The surface that the nanobody came to cover was a patch of beta strands, together with a short loop joining two of them, on a bacterial AtuA-like ferredoxin-fold domain-containing protein. Every structure and binding change described here was predicted by computation, and none was observed experimentally.

Target sequence: MRVMLHEVAHCRAGDKGDTSILSLFPFDDRHFADLEREVTTERVREHLAGQVRGEVVRYVLPKLCALQFRCRQALDGGVTTSLALDTHGKGMSSRLLAMEIELSG

Starting nanobody (VHH): EVQLVESGGRLVRTGGSLRLSCAASGLTDDDEDSSWFRQAPGKEREVVADIDPDDGSTWHADFVKGRFTISRDNAKNTVYLQMNSLKPEDTAVYYCARYDIEDMFLIDHWGQGTQVTVSS

Folding the sequences together gives this model.
Amino acid sequence: MRVMLHEVAHCRAGDKGDTSILSLFPFDDRHFADLEREVTTERVREHLAGQVRGEVVRYVLPKLCALQFRCRQALDGGVTTSLALDTHGKGMSSRLLAMEIELSG
Amino acid sequence: EVQLVESGGRLVRTGGSLRLSCAASGLTDDDEDSSWFRQAPGKEREVVADIDPDDGSTWHADFVKGRFTISRDNAKNTVYLQMNSLKPEDTAVYYCARYDIEDMFLIDHWGQGTQVTVSS
């Protein structure tokens, strides 16, 4: 079953220096395995390519049922080259949540 | 600000043992979980083990269960990873990390990593 990520998870965004930090939490813990399988560093890097120029590292936090992505060299709005992506002023968390994933059930 | 220094990585034979250490310095951070991650060339960084700051309960990834044990010494502000029955597949750079469950920035600090190489 294909769903948009925002239907099954929420995401918080933060910054530390030039690094953007995205934390992804399923609404229902039963979907955590699907998130881990589907929301890979490759897909995140590809999905956010206009906003992230550097390395994306994923951390699996089983105790929190969460995934965290650290995205280096992230572009944080303004009149950046990301204008070609038509961001509509959306933040990185909202852009990540627009990803489509496959649920196993 | 917390600074993390990993040590103990080296070349060992298959079946050998190592103990990695992660010493923390800086601000008091008694409420933070400590984790070990590893990254082999060309692969994603993957969690290996975690230890709870409150009750000391541990979690280990299935691929290391029974072989690796995370532990800590609060008096020394140091976390350990005891690695037994090492396999060539365990070859990676090992990183420690700390995070506060109540903070928006879940993984706040990394060490520089320590190289573990397991030979045949």
């Amino acid at each position: 079953m294909r769903v948009m990520l925002h239907e099954v998870a929420h995401c918080r965004a933060g910054d530390k220096g030039d690094t953007s930090i995205l934390s992804l939490f399923p609404f229902d813990d039963r979907h955590f395995a699907d998130l881990e399988r589907e929301v890979t560093t490759e897909r995140v890097r590809e999905h956010l390519a206009g906003q992230v120029r550097g390395e994306v590292v994923r951390y699996v936090l089983p105790k929190l049922c969460a995934l965290q992505f650290r995205c280096r060299q992230a572009l944080d709005g303004g009149v950046t080259t990301s204008l070609a992506l038509d961001t509509h002023g959306k933040g990185m968390s909202s852009r990540l949540l627009a990803m489509e994933i496959e649920l196993s059930g | 600000e917390v600074q993390l220094v990993e040590s103990g990585g080296r070349l060992v034979r298959t079946g050998g043992s190592l103990r990695l250490s992660c010493a923390a310095s800086g601000l008091t951070d008694d409420d933070e979980d400590s984790s070990w991650f590893r990254q082999a060339p060309g692969k994603e960084r993957e969690v290996v083990a975690d230890i709870d700051p409150d009750d000391g309960s541990t979690w280990h990834a299935d691929f290391v269960k029974g072989r690796f044990t995370i532990s800590r010494d609060n008096a020394k502000n140091t976390v350990y990873l005891q690695m037994n029955s090492l396999k060539p597949e365990d070859t990676a750079v090992y990183y420690c990390a700390r995070y506060d469950i109540e903070d928006m920035f879940l993984i706040d600090h990394w060490g520089q990593g320590t190289q573990v190489t397991v030979s045949s």

Residues are numbered sequentially along each chain, without an antibody numbering scheme. The starting nanobody, the first running best, could not be placed reliably on the target.

The first design combined M104F, F105L and L106I in the binder's CDR3 and scored about level with the start. The swaps reshaped three neighbouring hydrophobic side chains while keeping the stretch nonpolar. Neither version had a dependable pose from which to read contacts, and the start remained the running best.

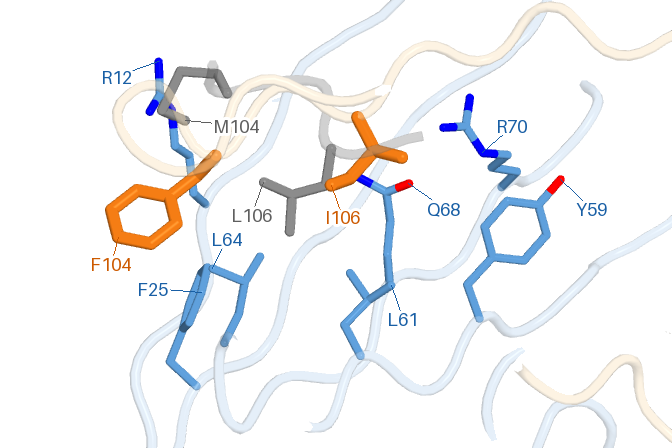
M104F and L106I near target Phe25, Leu61, Leu64 and Gln68, with old side chains gray, new ones orange and target residues blue. Throughout, dashed lines are the polar contacts of just the one model drawn; some don't hold up in repeat predictions, and the text doesn't count them.

D52Q, in CDR2, was disfavored by the calculation. It exchanged a short acidic side chain for a longer neutral amide, but the binder's placement was uncertain before and after, so no contact explained the drop.

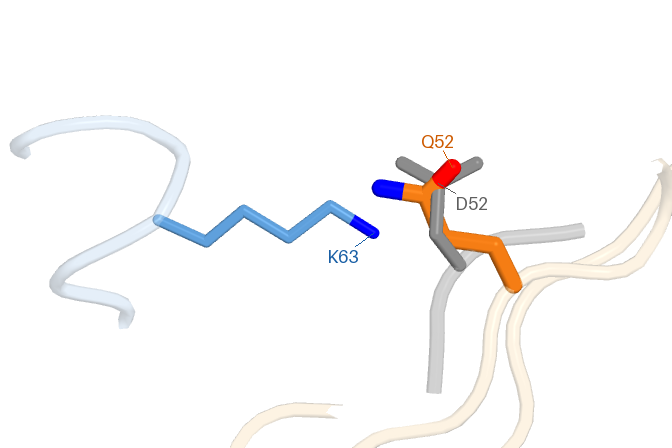
D52Q beside target Lys63.

The pair D50P in CDR2 and Y99F in CDR3 was predicted to weaken binding. Proline removed a charge and restricted the backbone, while phenylalanine kept the ring without its hydroxyl. With no trustworthy pose, neither change could be tied to the loss.

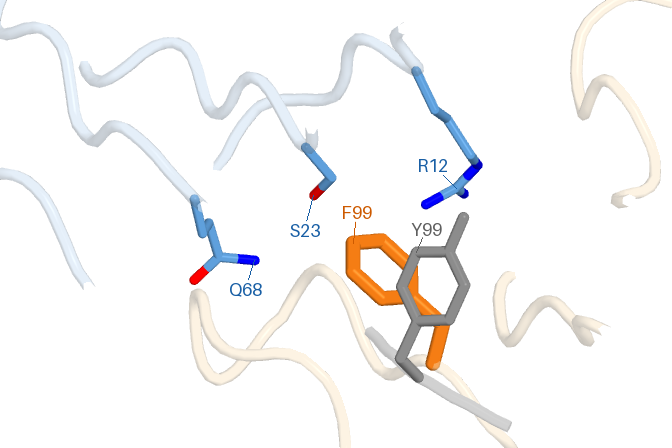
Y99F with target Arg12, Ser23 and Gln68, the old binder laid onto the new pose.

A design carrying F105S and D108Q, both in CDR3, scored below the start. An aromatic ring and an acid each became a neutral polar group, and the nanobody still found no definite position.

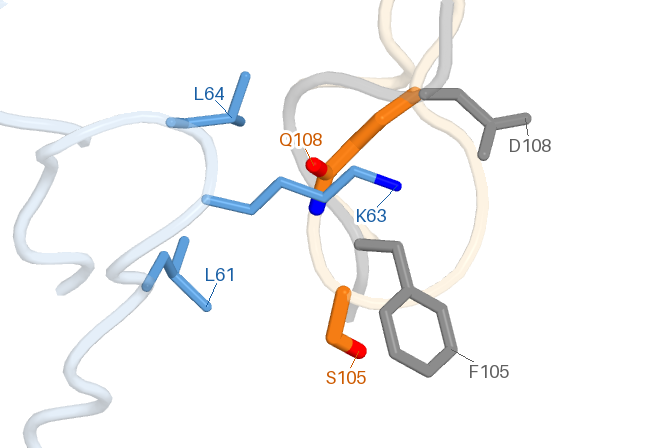
D108Q and F105S with target Leu61, Lys63 and Leu64, the old binder overlaid on the new pose.

With D50E in CDR2 and D108P in CDR3, the nanobody was predicted to bind more weakly. One swap lengthened an acid by a carbon and the other constrained the loop backbone. The complex was again too uncertain to suggest a cause.

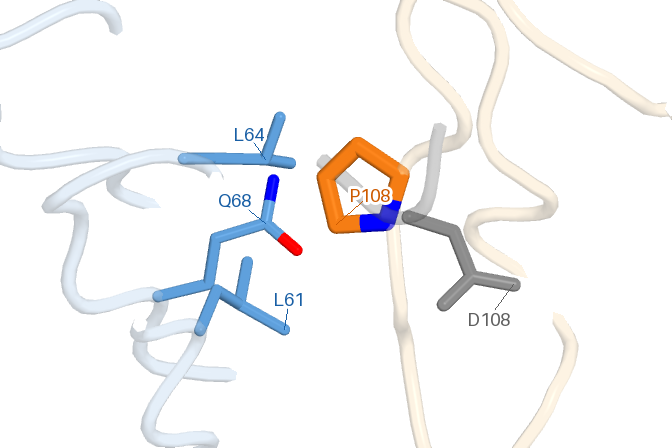
D108P with target Leu61, Leu64 and Gln68, the old binder superposed on the new pose.

Next came D52N in CDR2 with F105L in CDR3, which the calculation disfavored. There were no reliable contacts to compare. Both designs that put an amide at binder position 52 had lost ground, a tentative hint that the acid was useful there.

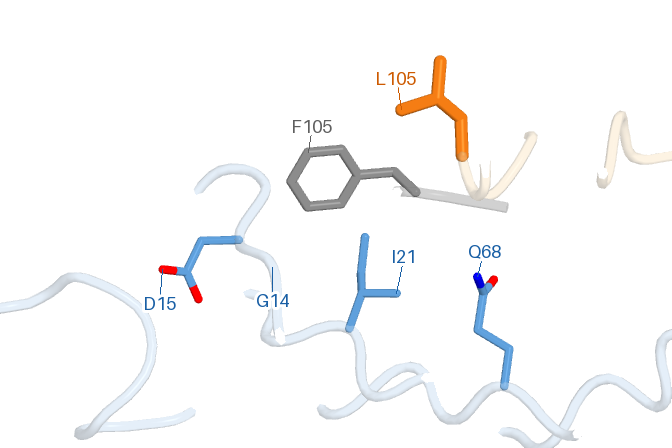
F105L near target Gly14, Asp15, Ile21 and Gln68.

D33E, in CDR1, scored below the running best. It kept the negative charge and extended its reach, without settling the pose. None of the swaps so far was carried forward.

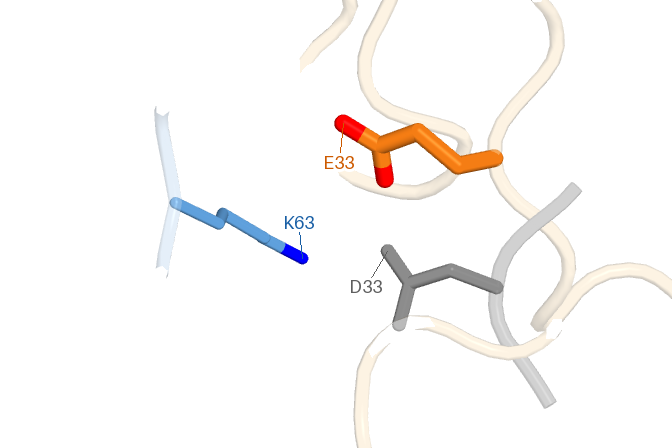
D33E beside target Lys63.

The design with D33Y in CDR1 and D108M in CDR3 was predicted to bind far more tightly, and it became the running best. Where neither aspartate had had assignable contacts, the nanobody now took a well-defined pose. Binder Tyr33 lay against Lys63 and Leu64 in the target's loop, and binder Met108 rested on Tyr59, Leu61 and Gln68 of the target's strands.

An aromatic ring can cover both a leucine and the hydrocarbon stem of a lysine, and flexible methionine can adapt to a largely nonpolar surface. Aspartate is costly to strip of water in such places, so trading acids for packing groups plausibly explained the gain. Because the swaps came together, neither could take the credit alone.

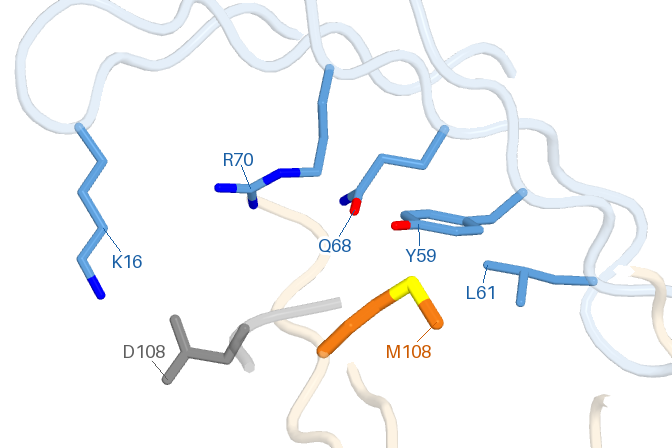
D108M among target Lys16, Tyr59, Leu61, Gln68 and Arg70.

When I51N and W59Y in CDR2 were added along with L106T in CDR3, the modelled interface deteriorated sharply. Binder Ile51 had only grazed target Lys63, and Asn51 made no lasting contact. The binder's new Tyr59 still lay against target Pro62 and Lys63, as the tryptophan had. The larger change was at binder Leu106, which had nestled among target Ser23, Phe25, Leu61 and Leu64 with a backbone hydrogen bond to Gln68. Threonine merely brushed target Lys16 and Ile21.

Binder Phe37, Ile101 and Phe105 also lost their packing with target Leu61, Phe25 and Ala13, respectively, although binder Arg45 gained a hydrogen bond to target Tyr59. A smaller, more polar residue at 106 may have failed to anchor CDR3, but that swap was not tested alone.

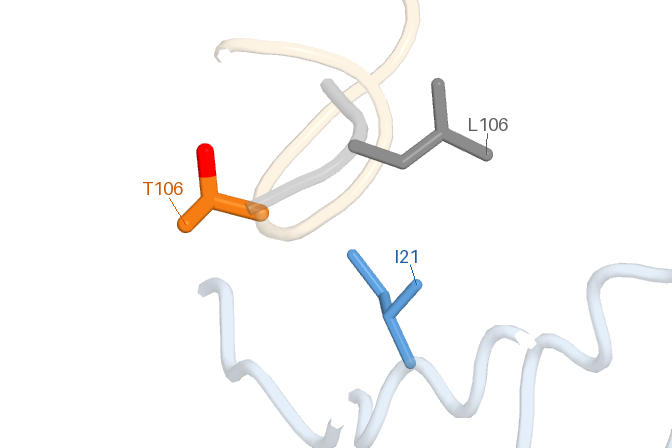
L106T with target Ile21, the old binder laid onto the new pose.

Y33I in CDR1 together with D50N in CDR2 was predicted to weaken binding. Binder Tyr33 had covered target Lys63 and Leu64, whereas isoleucine only skimmed Leu61. Binder Asp50 had sat against target Pro62 and Lys63 and hydrogen-bonded to the Lys63 backbone, while asparagine bonded to the backbone of Val60 instead.

The whole pose shifted. Binder Phe37 moved from target Leu61 to Val57, and binder Val47 left target Val60 and Pro62. Binder Glu44 gained a salt bridge with target Arg45 but also approached the like charge of target Glu55. The original pair probably helped hold the nanobody in register on the loop.

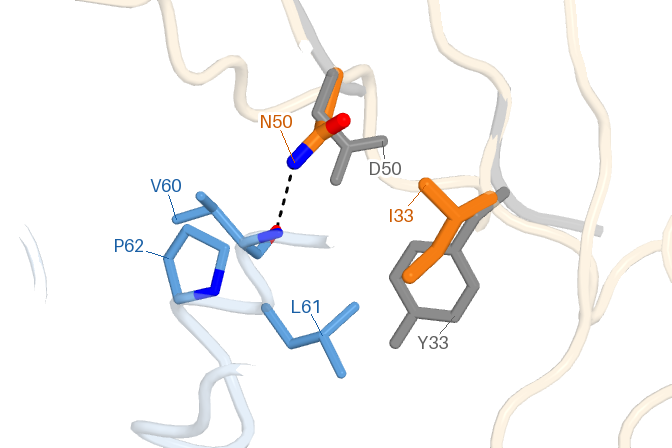
D50N and Y33I with target Val60, Leu61 and Pro62, the old binder overlaid on the new pose.

The single CDR2 swap W59Q scored far below the running best. Binder Trp59 had pressed against target Pro62 and Lys63, and with glutamine the nanobody could no longer be placed reliably. A broad indole face suits a proline ring and a lysine stem, and a flexible polar amide was probably a poor substitute. Tyrosine had kept those contacts earlier, though in a design that also fell far behind.

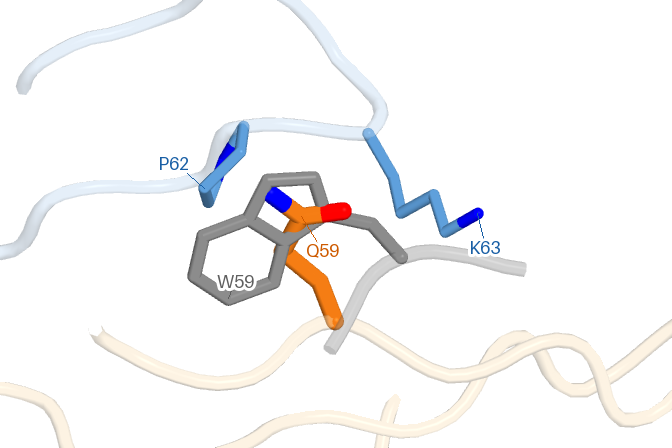
W59Q next to target Pro62 and Lys63.

M108F, in CDR3, was strongly disfavored by the calculation. Methionine had fitted against target Tyr59, Leu61 and Gln68, but phenylalanine left the pose undefined. Hydrophobicity alone was evidently insufficient here, perhaps because a wide, rigid ring could not follow the surface as a slender chain could.

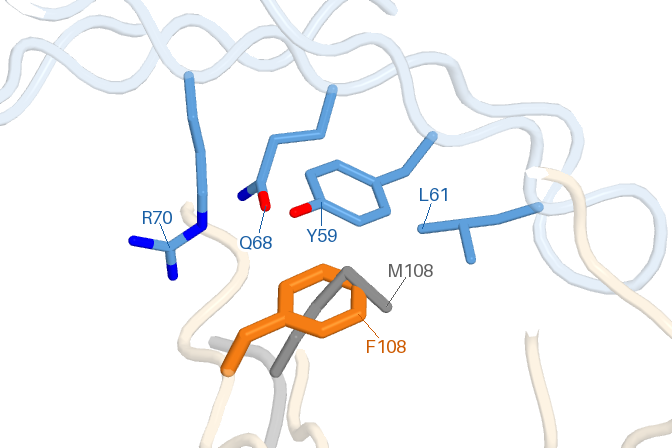
M108F among target Tyr59, Leu61, Gln68 and Arg70.

A design with F105R and L106Y in CDR3 was predicted to bind much more weakly. Binder Phe105 had lain over target Ala13 and Gly14, and binder Leu106 had occupied the patch around target Phe25, Leu61 and Leu64. No dependable pose survived. Tyrosine may have been too large for that patch, or arginine may have been repelled by target Arg12, and the two effects could not be separated.

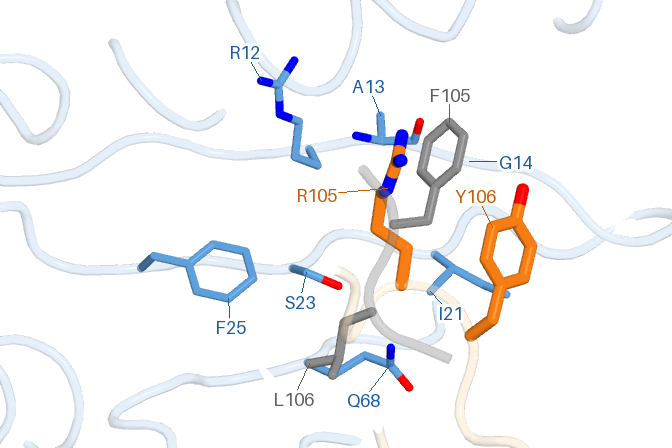
L106Y and F105R with target Arg12, Ala13, Gly14, Ser23 and Phe25, the variant laid onto the earlier design's pose.

With L106I alone in CDR3, the modelled interface improved, and the swap joined Tyr33 and Met108 in the running best. Isoleucine kept leucine's packing against target Ser23, Phe25, Leu61 and Leu64 and its backbone hydrogen bond to Gln68. It added packing against Gln68 and a backbone hydrogen bond to Ser23.

The two side chains are equal in size, but isoleucine branches nearer the backbone and favors an extended conformation, which may have seated CDR3 better on the strands. The same swap had been part of the first design, which made no headway, so its benefit may have depended on an established pose or been masked by the accompanying swaps.

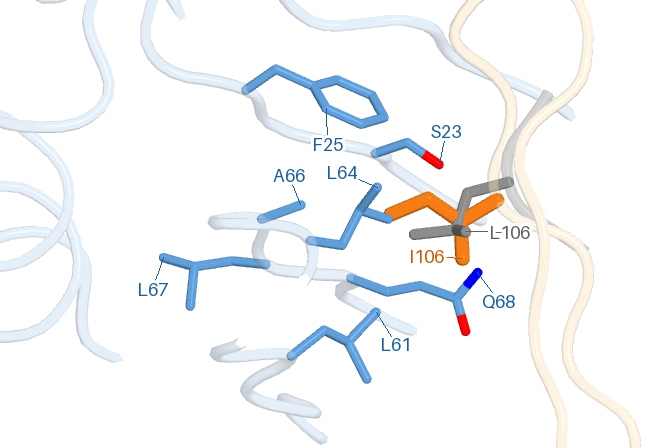
L106I among target Ser23, Phe25, Leu61, Leu64 and Gln68.

The combination of Y33D in CDR1 with I101L and I106L in CDR3 scored far below the new running best. It restored two starting residues and altered binder Ile101, which had touched target Phe25 and Leu64. The pose became uncertain even though binder Met108 remained. Leucine at 106 had supported a defined pose before, so the likelier causes were the loss of tyrosine's packing on target Lys63 and Leu64, the new shape at 101, or both.

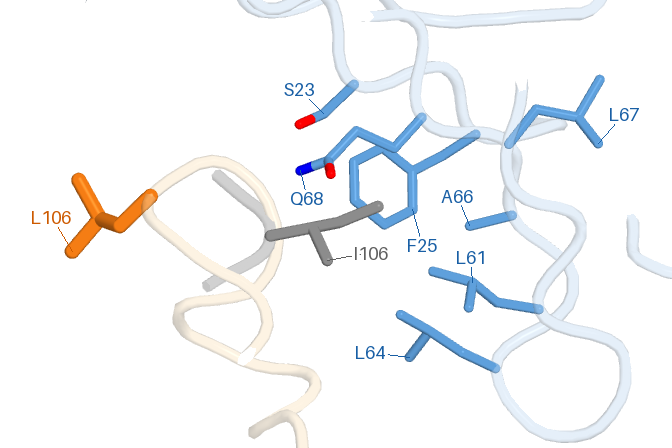
I106L with target Ser23, Phe25, Leu61, Leu64 and Gln68, the variant superposed on the earlier design's pose.

D103F and I106D, both in CDR3, were predicted to weaken binding greatly. Binder Asp103 had held target Arg12 through a salt bridge and a backbone hydrogen bond, and binder Ile106 had filled the nonpolar patch. The variant had no reliable placement. Phenylalanine could not supply the charge pair, and aspartate would bring a charge among target Phe25, Leu61 and Leu64, so either swap could have been costly.

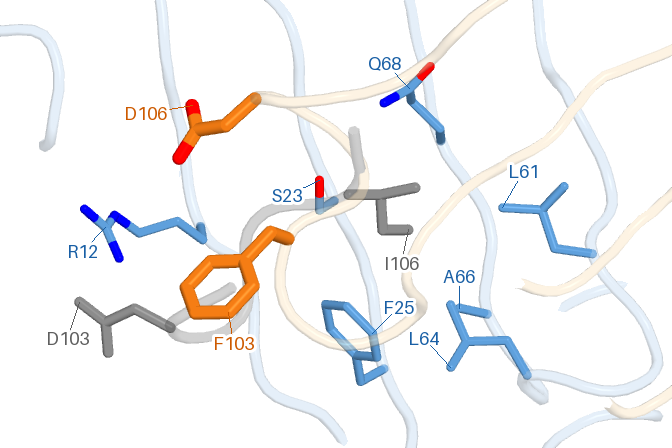
I106D and D103F with target Arg12, Phe25, Leu61 and Leu64, the variant overlaid on the earlier design's pose.

The CDR2 pair I51P and S57T was heavily disfavored by the calculation. Proline grazed target Lys63 as isoleucine had, and threonine kept serine's hydrogen bond to that residue. The only contact lost was between binder Val47 and target Val60, which hardly explained so large a drop. Proline may have strained the binder's backbone beside Asp50.

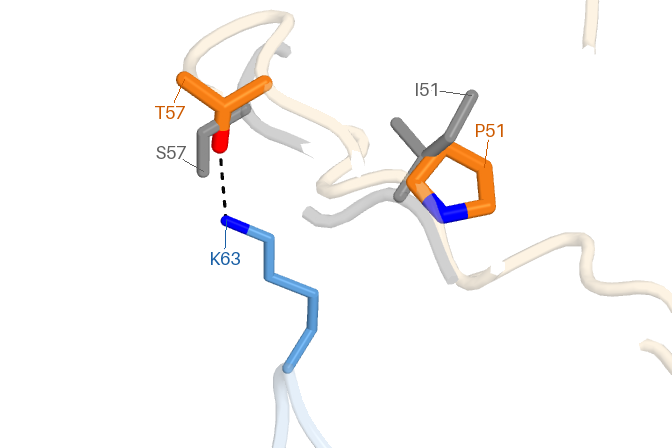
S57T and I51P beside target Lys63.

A design with I101V, M104G and F105L in CDR3 was predicted to bind more tightly, and all three swaps were kept. Binder Val101 preserved isoleucine's contacts with target Phe25 and Leu64. Binder Met104 had leaned on target His10 and Phe25, whereas glycine only brushed Arg12, Ser23 and Phe25. Binder Leu105 stayed against target Arg12 but gave up phenylalanine's contacts with Gly14 and Ile21.

Packing thus diminished, and the contacts did not explain the gain. Smaller side chains and glycine's backbone freedom may have let the loop settle with less strain, but no swap was isolated.

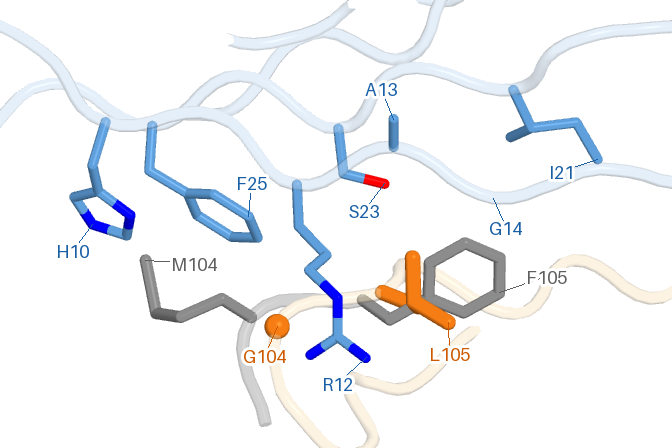
F105L and M104G near target His10, Arg12, Gly14, Ile21 and Phe25.

That design was the best overall. It carried D33Y, I101V, M104G, F105L, L106I and D108M, had a confidently modelled interface, and scored far above the start.

Final nanobody: EVQLVESGGRLVRTGGSLRLSCAASGLTDDDEYSSWFRQAPGKEREVVADIDPDDGSTWHADFVKGRFTISRDNAKNTVYLQMNSLKPEDTAVYYCARYDVEDGLIIMHWGQGTQVTVSS

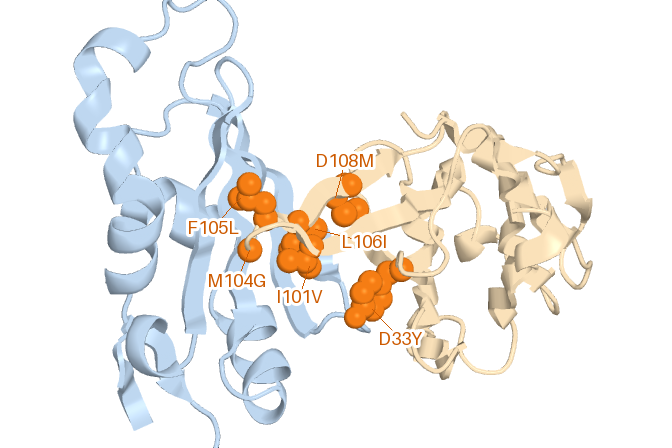
The whole final complex, with the target pale blue, the binder pale orange and side chains that differ from the start as orange spheres.

Taken together, the predictions favored a binder that covered target Phe25, Leu61 and Leu64 with closely fitting aliphatic side chains. Isoleucine did best at binder position 106, where the backbone also bonded to target Ser23 and Gln68. Methionine at 108 was much preferred to phenylalanine, and valine sufficed at 101. Binder Tyr99 added to this cover, while framework residues Phe37, Arg45 and Trp110 met target Tyr59, and binder Val47 met target Val60 and Pro62.

Around the target's Pro62 to Leu64 loop, the favored designs had aromatic residues at binder positions 33 and 59, with Asp50 and Ser57 supplying hydrogen bonds to target Lys63 and binder Asp52 lying alongside. Near target Arg12 they kept binder Asp103, and the best had glycine and leucine at 104 and 105. The predictions argued against glutamine at 59 and a rigid ring at 108. With less certainty, since these swaps came in combinations, they also argued against polar, charged or bulky residues at 106, an acid at 33, and proline at 50 or 51.